A phenylalanine on one of the target's helices, surrounded by leucines and valines and flanked by charged residues, marks the site addressed here. The target is a VapC family toxin of a type II toxin-antitoxin system from a Candidatus Diapherotrites archaeon, and the binder is a nanobody. All structures and outcomes are computed predictions, untested by experiment.

Target sequence: MTCLESDFLIALMHKDAEAVQKFLNLEKGSLPLCITPITAAELFHGAFKSKNPSELEKVESVLSALGFLYFDFLSAKYCGSIMAFLDKAGHIGDLDTLTGAICARYGETLVTKNIKHFSKIKNLKIETW

Starting nanobody: EVQLLESGGGLVQAGDSLRLSCAASGRTSFIKSTGWFRQAPGKEREFVAAINKRSGNTYYADSVKGRFTISRDNAKNTVYLQMNSLKPEDTAIYYCAAQSVFIPGDPPREENYYYWGQGTQVTVSS

Structure prediction before any mutation:
């Protein structure tokens, strides 16, 4: 599968030209598109912060179209391992660590512009947009 | 990929009815709304009708209100255009088009449709 990060989905919702082009290319591919619970929570946070009911509806519509990578027992083990490594290599923030750990646990490619943070996660495949 | 396939076009007499179908396949969960555009010879393509997949809200061009009805069958991933009281000026190629849940846009605006069928001919003789 291909996992979509918050920055990409937000850019899509704002009709960013690079994001739209990347999405049209991904749509033509055969791999299912998915999201982590962390990314879903970030989108909901933005929607509730706006206090605009139409923003909540947009987020729910987008999330209903994506596969969902659940945070399972192996995700927790992966996350602990990555956090221990980052204690020495430099922290990237808890939400990014959780997102990257889930994608790495499932062996899925993460679509993001935050190469600096996510490249620190061992065995994580990254595609920029 | 989202693929759209139109059917139900043909040759009819003025006053007749036709029902067009648009069957979606592939990544159908990406579809926000499905609609119809039409293009008569020598004219620009124009919006006809659209229906939102989740809410069922409908939109119609003024030229077809009261005569055309758009509906959906989400289980079959199919949208229908019931065209009643057809007139010669309804003669056109009818295109099924769909909007993405990921990319916002106003239903009447052609530029907001990223998925397109190949079209089906409707000819209304007097």
């Amino acid at each position: 599968m291909t996992c979509l990060e918050s920055d990409f989905l937000i850019a899509l919702m704002h009709k960013d030209a690079e994001a739209v082009q990347k999405f049209l290319n991904l749509e033509k591919g055969s791999l299912p598109l998915c999201i982590t619970p962390i990314t879903a929570a970030e989108l909901f946070h933005g929607a509730f912060k706006s206090k605009n009911p139409s923003e909540l509806e947009k987020v729910e519509s987008v999330l209903s179209a994506l596969g969902f990578l659940y945070f399972d027992f192996l995700s927790a083990k992966y996350c602990g391992s990555i956090m221990a490594f980052l204690d020495k290599a430099g922290h990237i923030g808890d939400l990014d660590t959780l997102t990257g750990a889930i994608c790495a646990r499932y062996g899925e490619t993460l679509v993001t512009k935050n190469i600096k943070h996510f490249s620190k996660i061992k065995n994580l495949k990254i595609e920029t947009w | 990929e989202v693929q759209l396939l139109e059917s139900g076009g043909g040759l009819v007499q003025a006053g007749d009815s036709l029902r067009l179908s648009c069957a979606a396949s592939g990544r159908t969960s990406f579809i926000k709304s499905t609609g119809w555009f039409r293009q008569a010879p020598g004219k620009e393509r124009e919006f006809v009708a659209a229906i939102n997949k989740r809410s069922g809200n409908t939109y119609y061009a003024d030229s077809v209100k009261g005569r055309f009805t758009i509906s959906r069958d989400n289980a079959k991933n199919t949208v229908y255009l019931q065209m009643n009281s057809l007139k010669p000026e309804d003669t056109a190629i009818y295109y099924c088009a769909a909007q993405s849940v990921f990319i916002p846009g106003d239903p009447p605006r052609e530029e907001n449709y990223y998925y397109w069928g190949q079209g089906t001919q409707v000819t209304v003789s007097s």

Numbering is sequential along each chain, not by an antibody scheme. At the start, the nanobody's Phe30 in CDR1 and Phe102 and Ile103 in CDR3 surround the target's Phe23. Each variant is compared with its parent sequence, the best design up to that point.

## Variant 1: position 27

The variant with lysine in place of Arg27 in CDR1, modelled with the target, is seemingly a weaker binder than the parent sequence, and is discarded. The arginine hydrogen-bonds to the backbone of target Glu27, Gly29 and Leu31, whereas the variant cannot be placed reliably. Lysine keeps the charge, but its amine probably cannot span the carbonyls that a broad guanidinium group reaches.

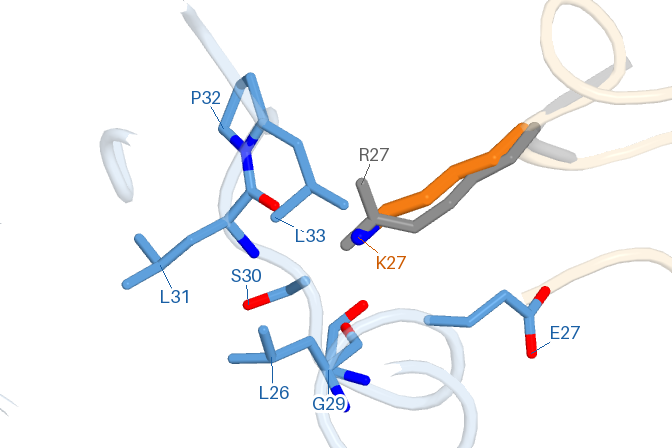
Lysine in place of Arg27, overlaid on the parent's pose near target Glu27, Gly29 and Leu31, with the old side chain gray, the new one orange and target residues blue. Dashes in these pictures mark polar contacts in a single prediction; the text counts only contacts that most of the models share.

## Variant 2: position 33

With threonine in place of Ser33 in CDR1, predicted binding moves upward, and the change is kept. Neither residue makes lasting contact with the target, so contacts do not explain the gain. The added methyl group may steady the loop.

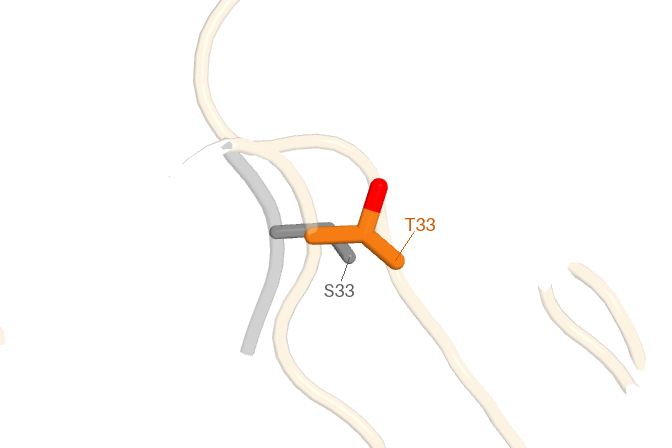
Threonine in place of Ser33, with no target residue near enough to draw.

## Variant 3: positions 102, 103 and 114

With tyrosine in place of Phe102, threonine in place of Ile103 and valine in place of Tyr114, all in CDR3, predicted binding strength is far below the parent's, and the changes are dropped. The original residues cover a nonpolar stretch including target Leu9, Val20, Phe23, Leu24 and Leu66. No dependable binding geometry emerges for the variant. Bringing hydroxyls into this patch and shortening residue 114 could each contribute.

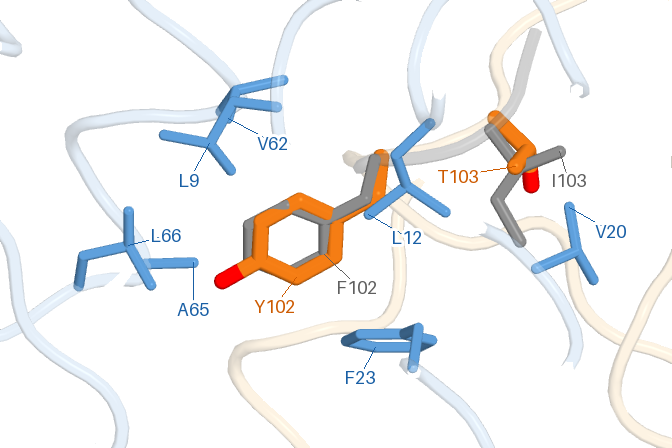
Tyrosine in place of Phe102 and threonine in place of Ile103, near target Leu9, Val20, Phe23 and Leu66.

## Variant 4: positions 102 and 104

Given isoleucine in place of Phe102 and leucine in place of Pro104, affinity will probably fall sharply, so the parent stays. Ile102 still meets target Phe23, Val62 and Leu66 and adds Leu12, but loses Leu9 and Ala65. Pro104 lies against target Met13 and Lys15, whereas Leu104 meets Lys58 instead. Losing the rigid proline may reshape CDR3, though the two changes cannot be separated.

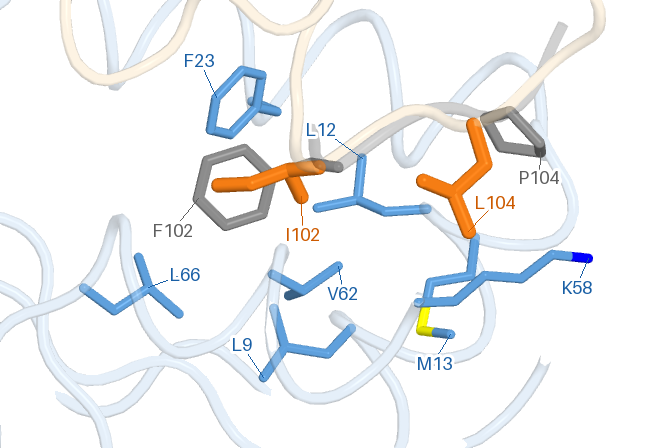
Isoleucine in place of Phe102 and leucine in place of Pro104, near target Met13, Phe23, Lys58 and Val62.

## Variant 5: position 32

Relative to the parent, tyrosine in place of Lys32 in CDR1 is predicted to bind better, and it is carried forward. The lysine has no settled partner, while the tyrosine rests against target Lys58 and Ser61. The nanobody's Val101 also gains target Ser61 and Val62, although Glu1 and Val2 lose their hydrogen bonds to target Glu27. A neutral ring plausibly suits this helix face better than a positive charge near Lys58.

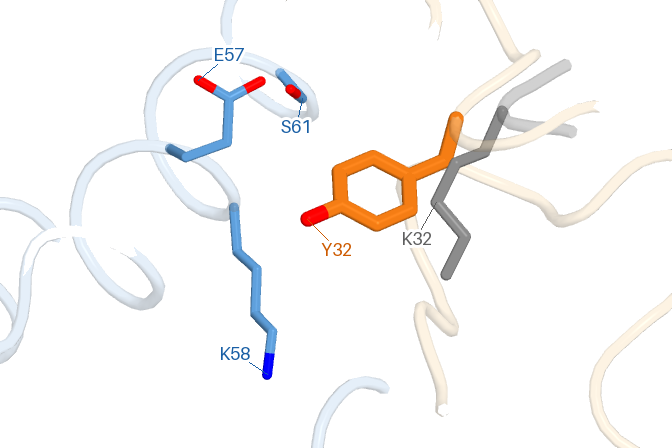
Tyrosine in place of Lys32, beside target Glu57, Lys58 and Ser61.

## Variant 6: positions 29, 30 and 102

The model suggests that alanine in place of Ser29, glycine in place of Phe30 and tryptophan in place of Phe102 leave affinity much lower than before. None is kept. In the parent, Ser29 touches target Ala65, Phe30 covers Phe23, Glu27, Leu33 and Ala65, and Phe102 sits among the neighboring leucines. The variant's placement is uncertain. Glycine removes a large nonpolar surface and tryptophan may be too bulky, but neither is tested alone.

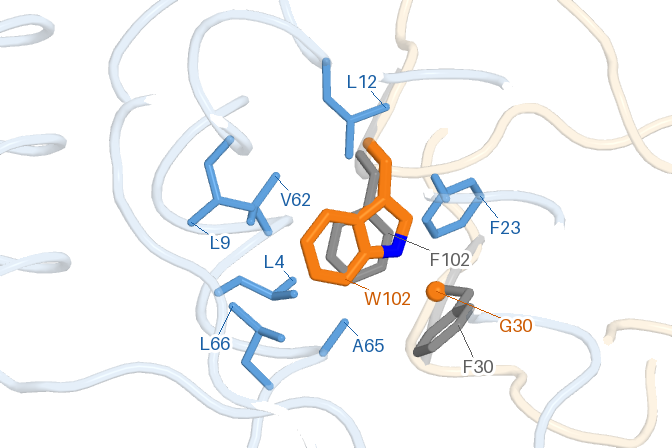
Glycine in place of Phe30 and tryptophan in place of Phe102, near target Leu12, Phe23, Ala65 and Leu66.

## Variant 7: positions 55, 102 and 112

The variant with asparagine in place of Ser55, leucine in place of Phe102 and glutamine in place of Asn112 appears a weaker binder in the model and is set aside. Residue 55 in CDR2 still only grazes target Glu57, and Gln112 leans more fully on Lys15. Leu102 stays in the nonpolar pocket but loses target Leu33 and Val62, while the nanobody's Tyr115 loses its hydrogen bond to Glu27. Poorer filling of the pocket is one possible cause.

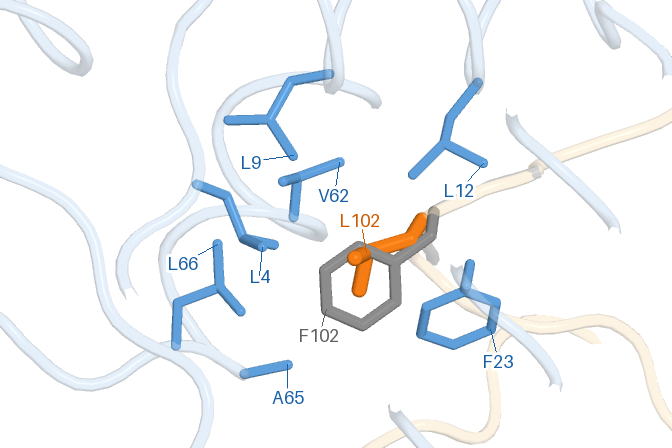
Leucine in place of Phe102, among target Leu9, Leu12, Phe23, Val62 and Leu66.

## Variant 8: positions 30 and 115

With threonine in place of Phe30 and leucine in place of Tyr115, predicted binding moves downward, and the parent stands. Thr30 keeps only a faint contact with target Ala65, and Leu115 gives up the tyrosine's hydrogen bond and contact with target Glu27. The nanobody's Arg27 also loses its bonds to the backbone of target Gly29 and Leu31. The Phe30 ring may both cover nonpolar surface and hold CDR1 in position, though its role is not isolated.

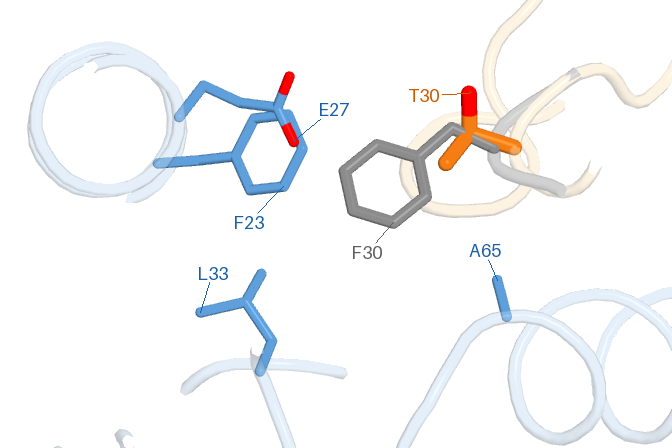
Threonine in place of Phe30, near target Phe23, Glu27, Leu33 and Ala65.

## Variant 9: positions 52 and 115

With alanine in place of Asn52 in CDR2 and histidine in place of Tyr115, computed binding strength is about level with the parent's, and neither change is adopted. Alanine gives up only a marginal contact with target Glu57, and histidine preserves the hydrogen bond to Glu27. The nanobody's Tyr32 trades contact with target Lys58 for a hydrogen bond to Glu57. These small exchanges seem to balance.

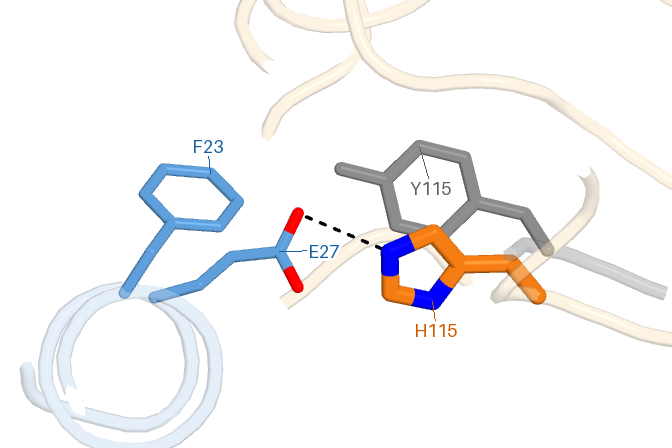
Histidine in place of Tyr115, near target Phe23 and Glu27.

## Variant 10: positions 27, 100 and 105

Given glycine in place of Arg27, histidine in place of Ser100 and serine in place of Gly105, expected affinity drops steeply, and the variant is discarded. The model finds no trustworthy arrangement for the complex. In the parent, Ser100 and Gly105 only brush target Phe23 and Lys15, respectively, whereas Arg27 bonds to the backbone of Gly29 and Leu31. Given the earlier lysine result, losing the arginine is a likely contributor.

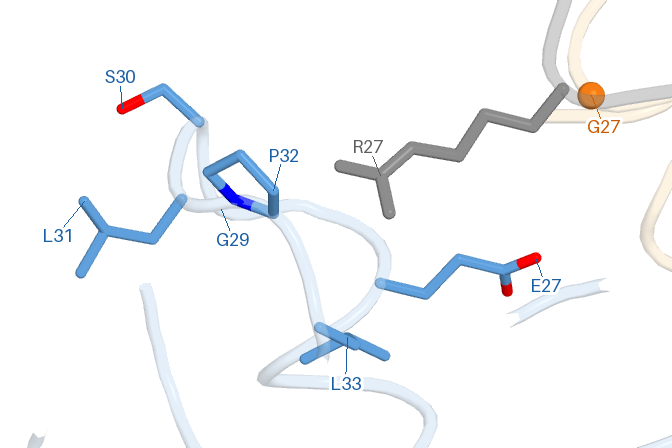
Glycine in place of Arg27, beside target Glu27, Gly29, Ser30 and Leu31.

## Variant 11: position 101

Relative to the parent, isoleucine in place of Val101 in CDR3 is predicted to bind far worse and is not kept. Valine fits against target Ser61 and Val62, while isoleucine meets Ser61 and Ala65. The nanobody's Tyr32 and Pro104 both lose target Lys58, and Phe102 loses Leu12. The space appears so tight that an extra methylene shifts the neighboring residues.

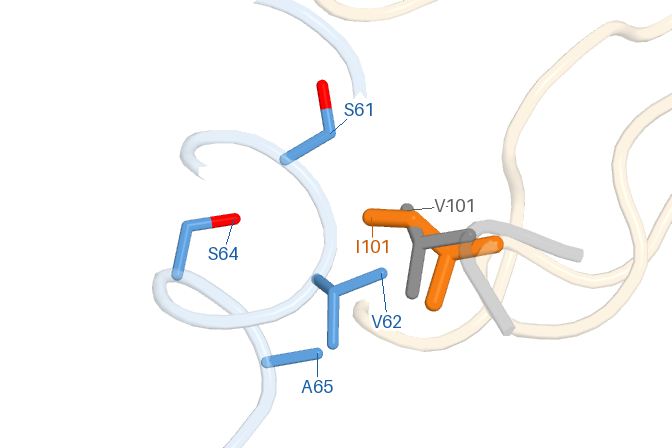
Isoleucine in place of Val101, near target Ser61, Val62 and Ala65.

## Variant 12: positions 55 and 100

The model suggests that tyrosine in place of Ser55 and threonine in place of Ser100 leave affinity roughly where it was, so the parent is retained. Tyr55 lies against target Glu57 and hydrogen-bonds to Glu60, while Thr100, like serine, only skims Phe23. A hydrogen bond to target Lys15 passes from the Pro104 backbone to Asn112. The new polar contact may add little because water already serves the exposed glutamate well.

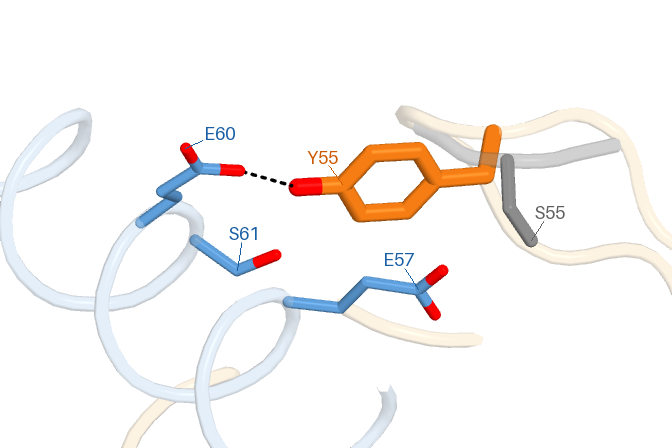
Tyrosine in place of Ser55, near target Glu57, Glu60 and Ser61.

## Variant 13: positions 99 and 103

The variant with glutamate in place of Gln99 and methionine in place of Ile103 is seemingly a stronger binder in the model, and both changes are carried forward. Residue 99 stays clear of the target. Met103 keeps target Leu12, Lys15 and Val20 and also reaches Phe23. The nanobody's Phe102 gains a main-chain hydrogen bond with target Met13, and Tyr114 gains contact with Phe23. The longer, flexible methionine may let CDR3 settle closer, although an indirect effect of glutamate remains possible.

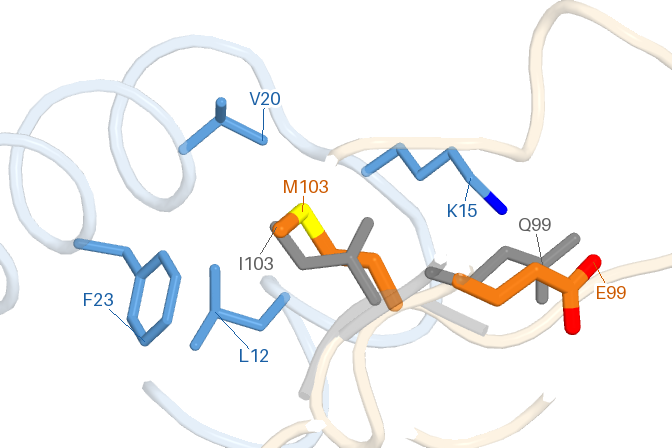
Methionine in place of Ile103 and glutamate in place of Gln99, with target Leu12, Lys15, Val20 and Phe23.

## Variant 14: position 101

With serine in place of Val101, predicted binding declines, and valine stays. Serine still touches target Ser61 and Val62 and adds a hydrogen bond to Ser61, which apparently does not repay the lost nonpolar bulk. Together with the isoleucine result, this suggests a space suited to valine's size and character.

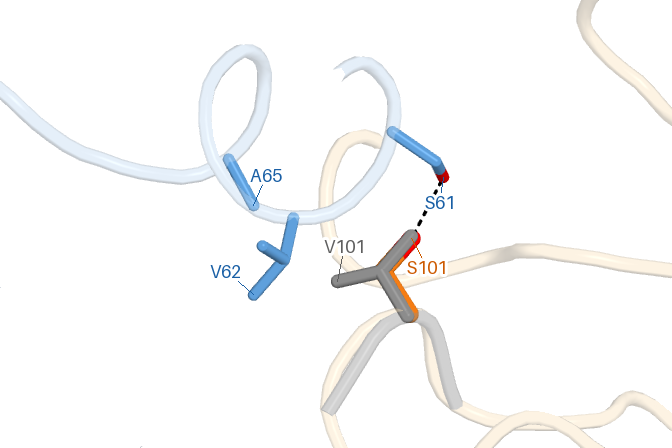
Serine in place of Val101, near target Ser61, Val62 and Ala65.

## Variant 15: positions 100, 102 and 115

With phenylalanine in place of Ser100, methionine in place of Phe102 and valine in place of Tyr115, predicted binding strength exceeds the parent's, and all three are kept. Phe100 turns a glancing contact into broad coverage of target Phe23, Leu24 and Glu27. Met102 retains Leu12, Phe23, Leu66 and the main-chain bond with Met13, but loses Leu9 and Val62. Val115 leaves target Glu27, which gains backbone hydrogen bonds from the nanobody's Glu1 and Val2. The new ring plausibly outweighs the losses, but no change is isolated.

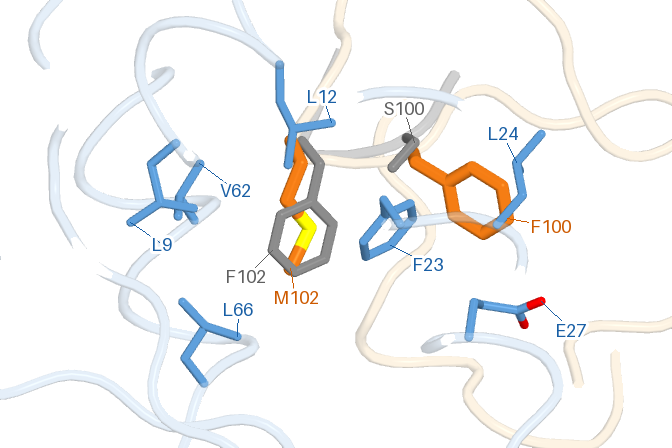
Phenylalanine in place of Ser100 and methionine in place of Phe102, near target Leu12, Phe23, Leu24, Glu27 and Leu66.

## The resulting design

Variant 15 is the best design overall, with a confidently modelled interface and far better predicted binding than the start. It carries Tyr32, Thr33, Glu99, Phe100, Met102, Met103 and Val115.

Final nanobody: EVQLLESGGGLVQAGDSLRLSCAASGRTSFIYTTGWFRQAPGKEREFVAAINKRSGNTYYADSVKGRFTISRDNAKNTVYLQMNSLKPEDTAIYYCAAEFVMMPGDPPREENYYVWGQGTQVTVSS

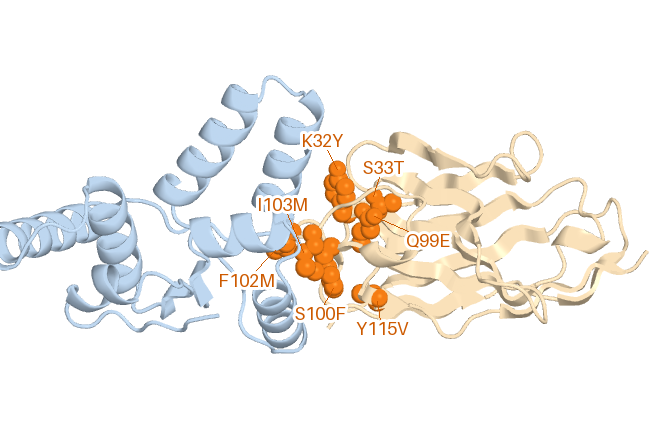
The final complex, with the target pale blue, the nanobody pale orange and side chains that differ from the start as orange spheres.

The predictions favor a binder that surrounds target Phe23 with large nonpolar side chains: phenylalanine at 30 and 100, methionine or phenylalanine at 102, and methionine at 103. Around this core, they favor Arg27 bonding to the target backbone between Leu26 and Leu31, Tyr32 against the helix bearing Glu57 and Ser61, and valine at 101 against Ser61 and Val62. Threonine at 33 helps without touching the target. The design also retains Pro104 and Asn112 at target Lys15 and Tyr114 over Val20 and Leu24, while positions 52, 55 and 115 appear more tolerant.

The clearest changes to avoid are lysine at 27 and isoleucine or serine at 101. On the weaker evidence of combined changes, the predictions also disfavor shrinking Phe30, replacing Pro104, bringing hydroxyls into the nonpolar patch, and placing tryptophan or branched aliphatic residues at 102. Added hydrogen bonds at the rim do not reliably improve predicted binding; close nonpolar fit around Phe23 appears to matter more.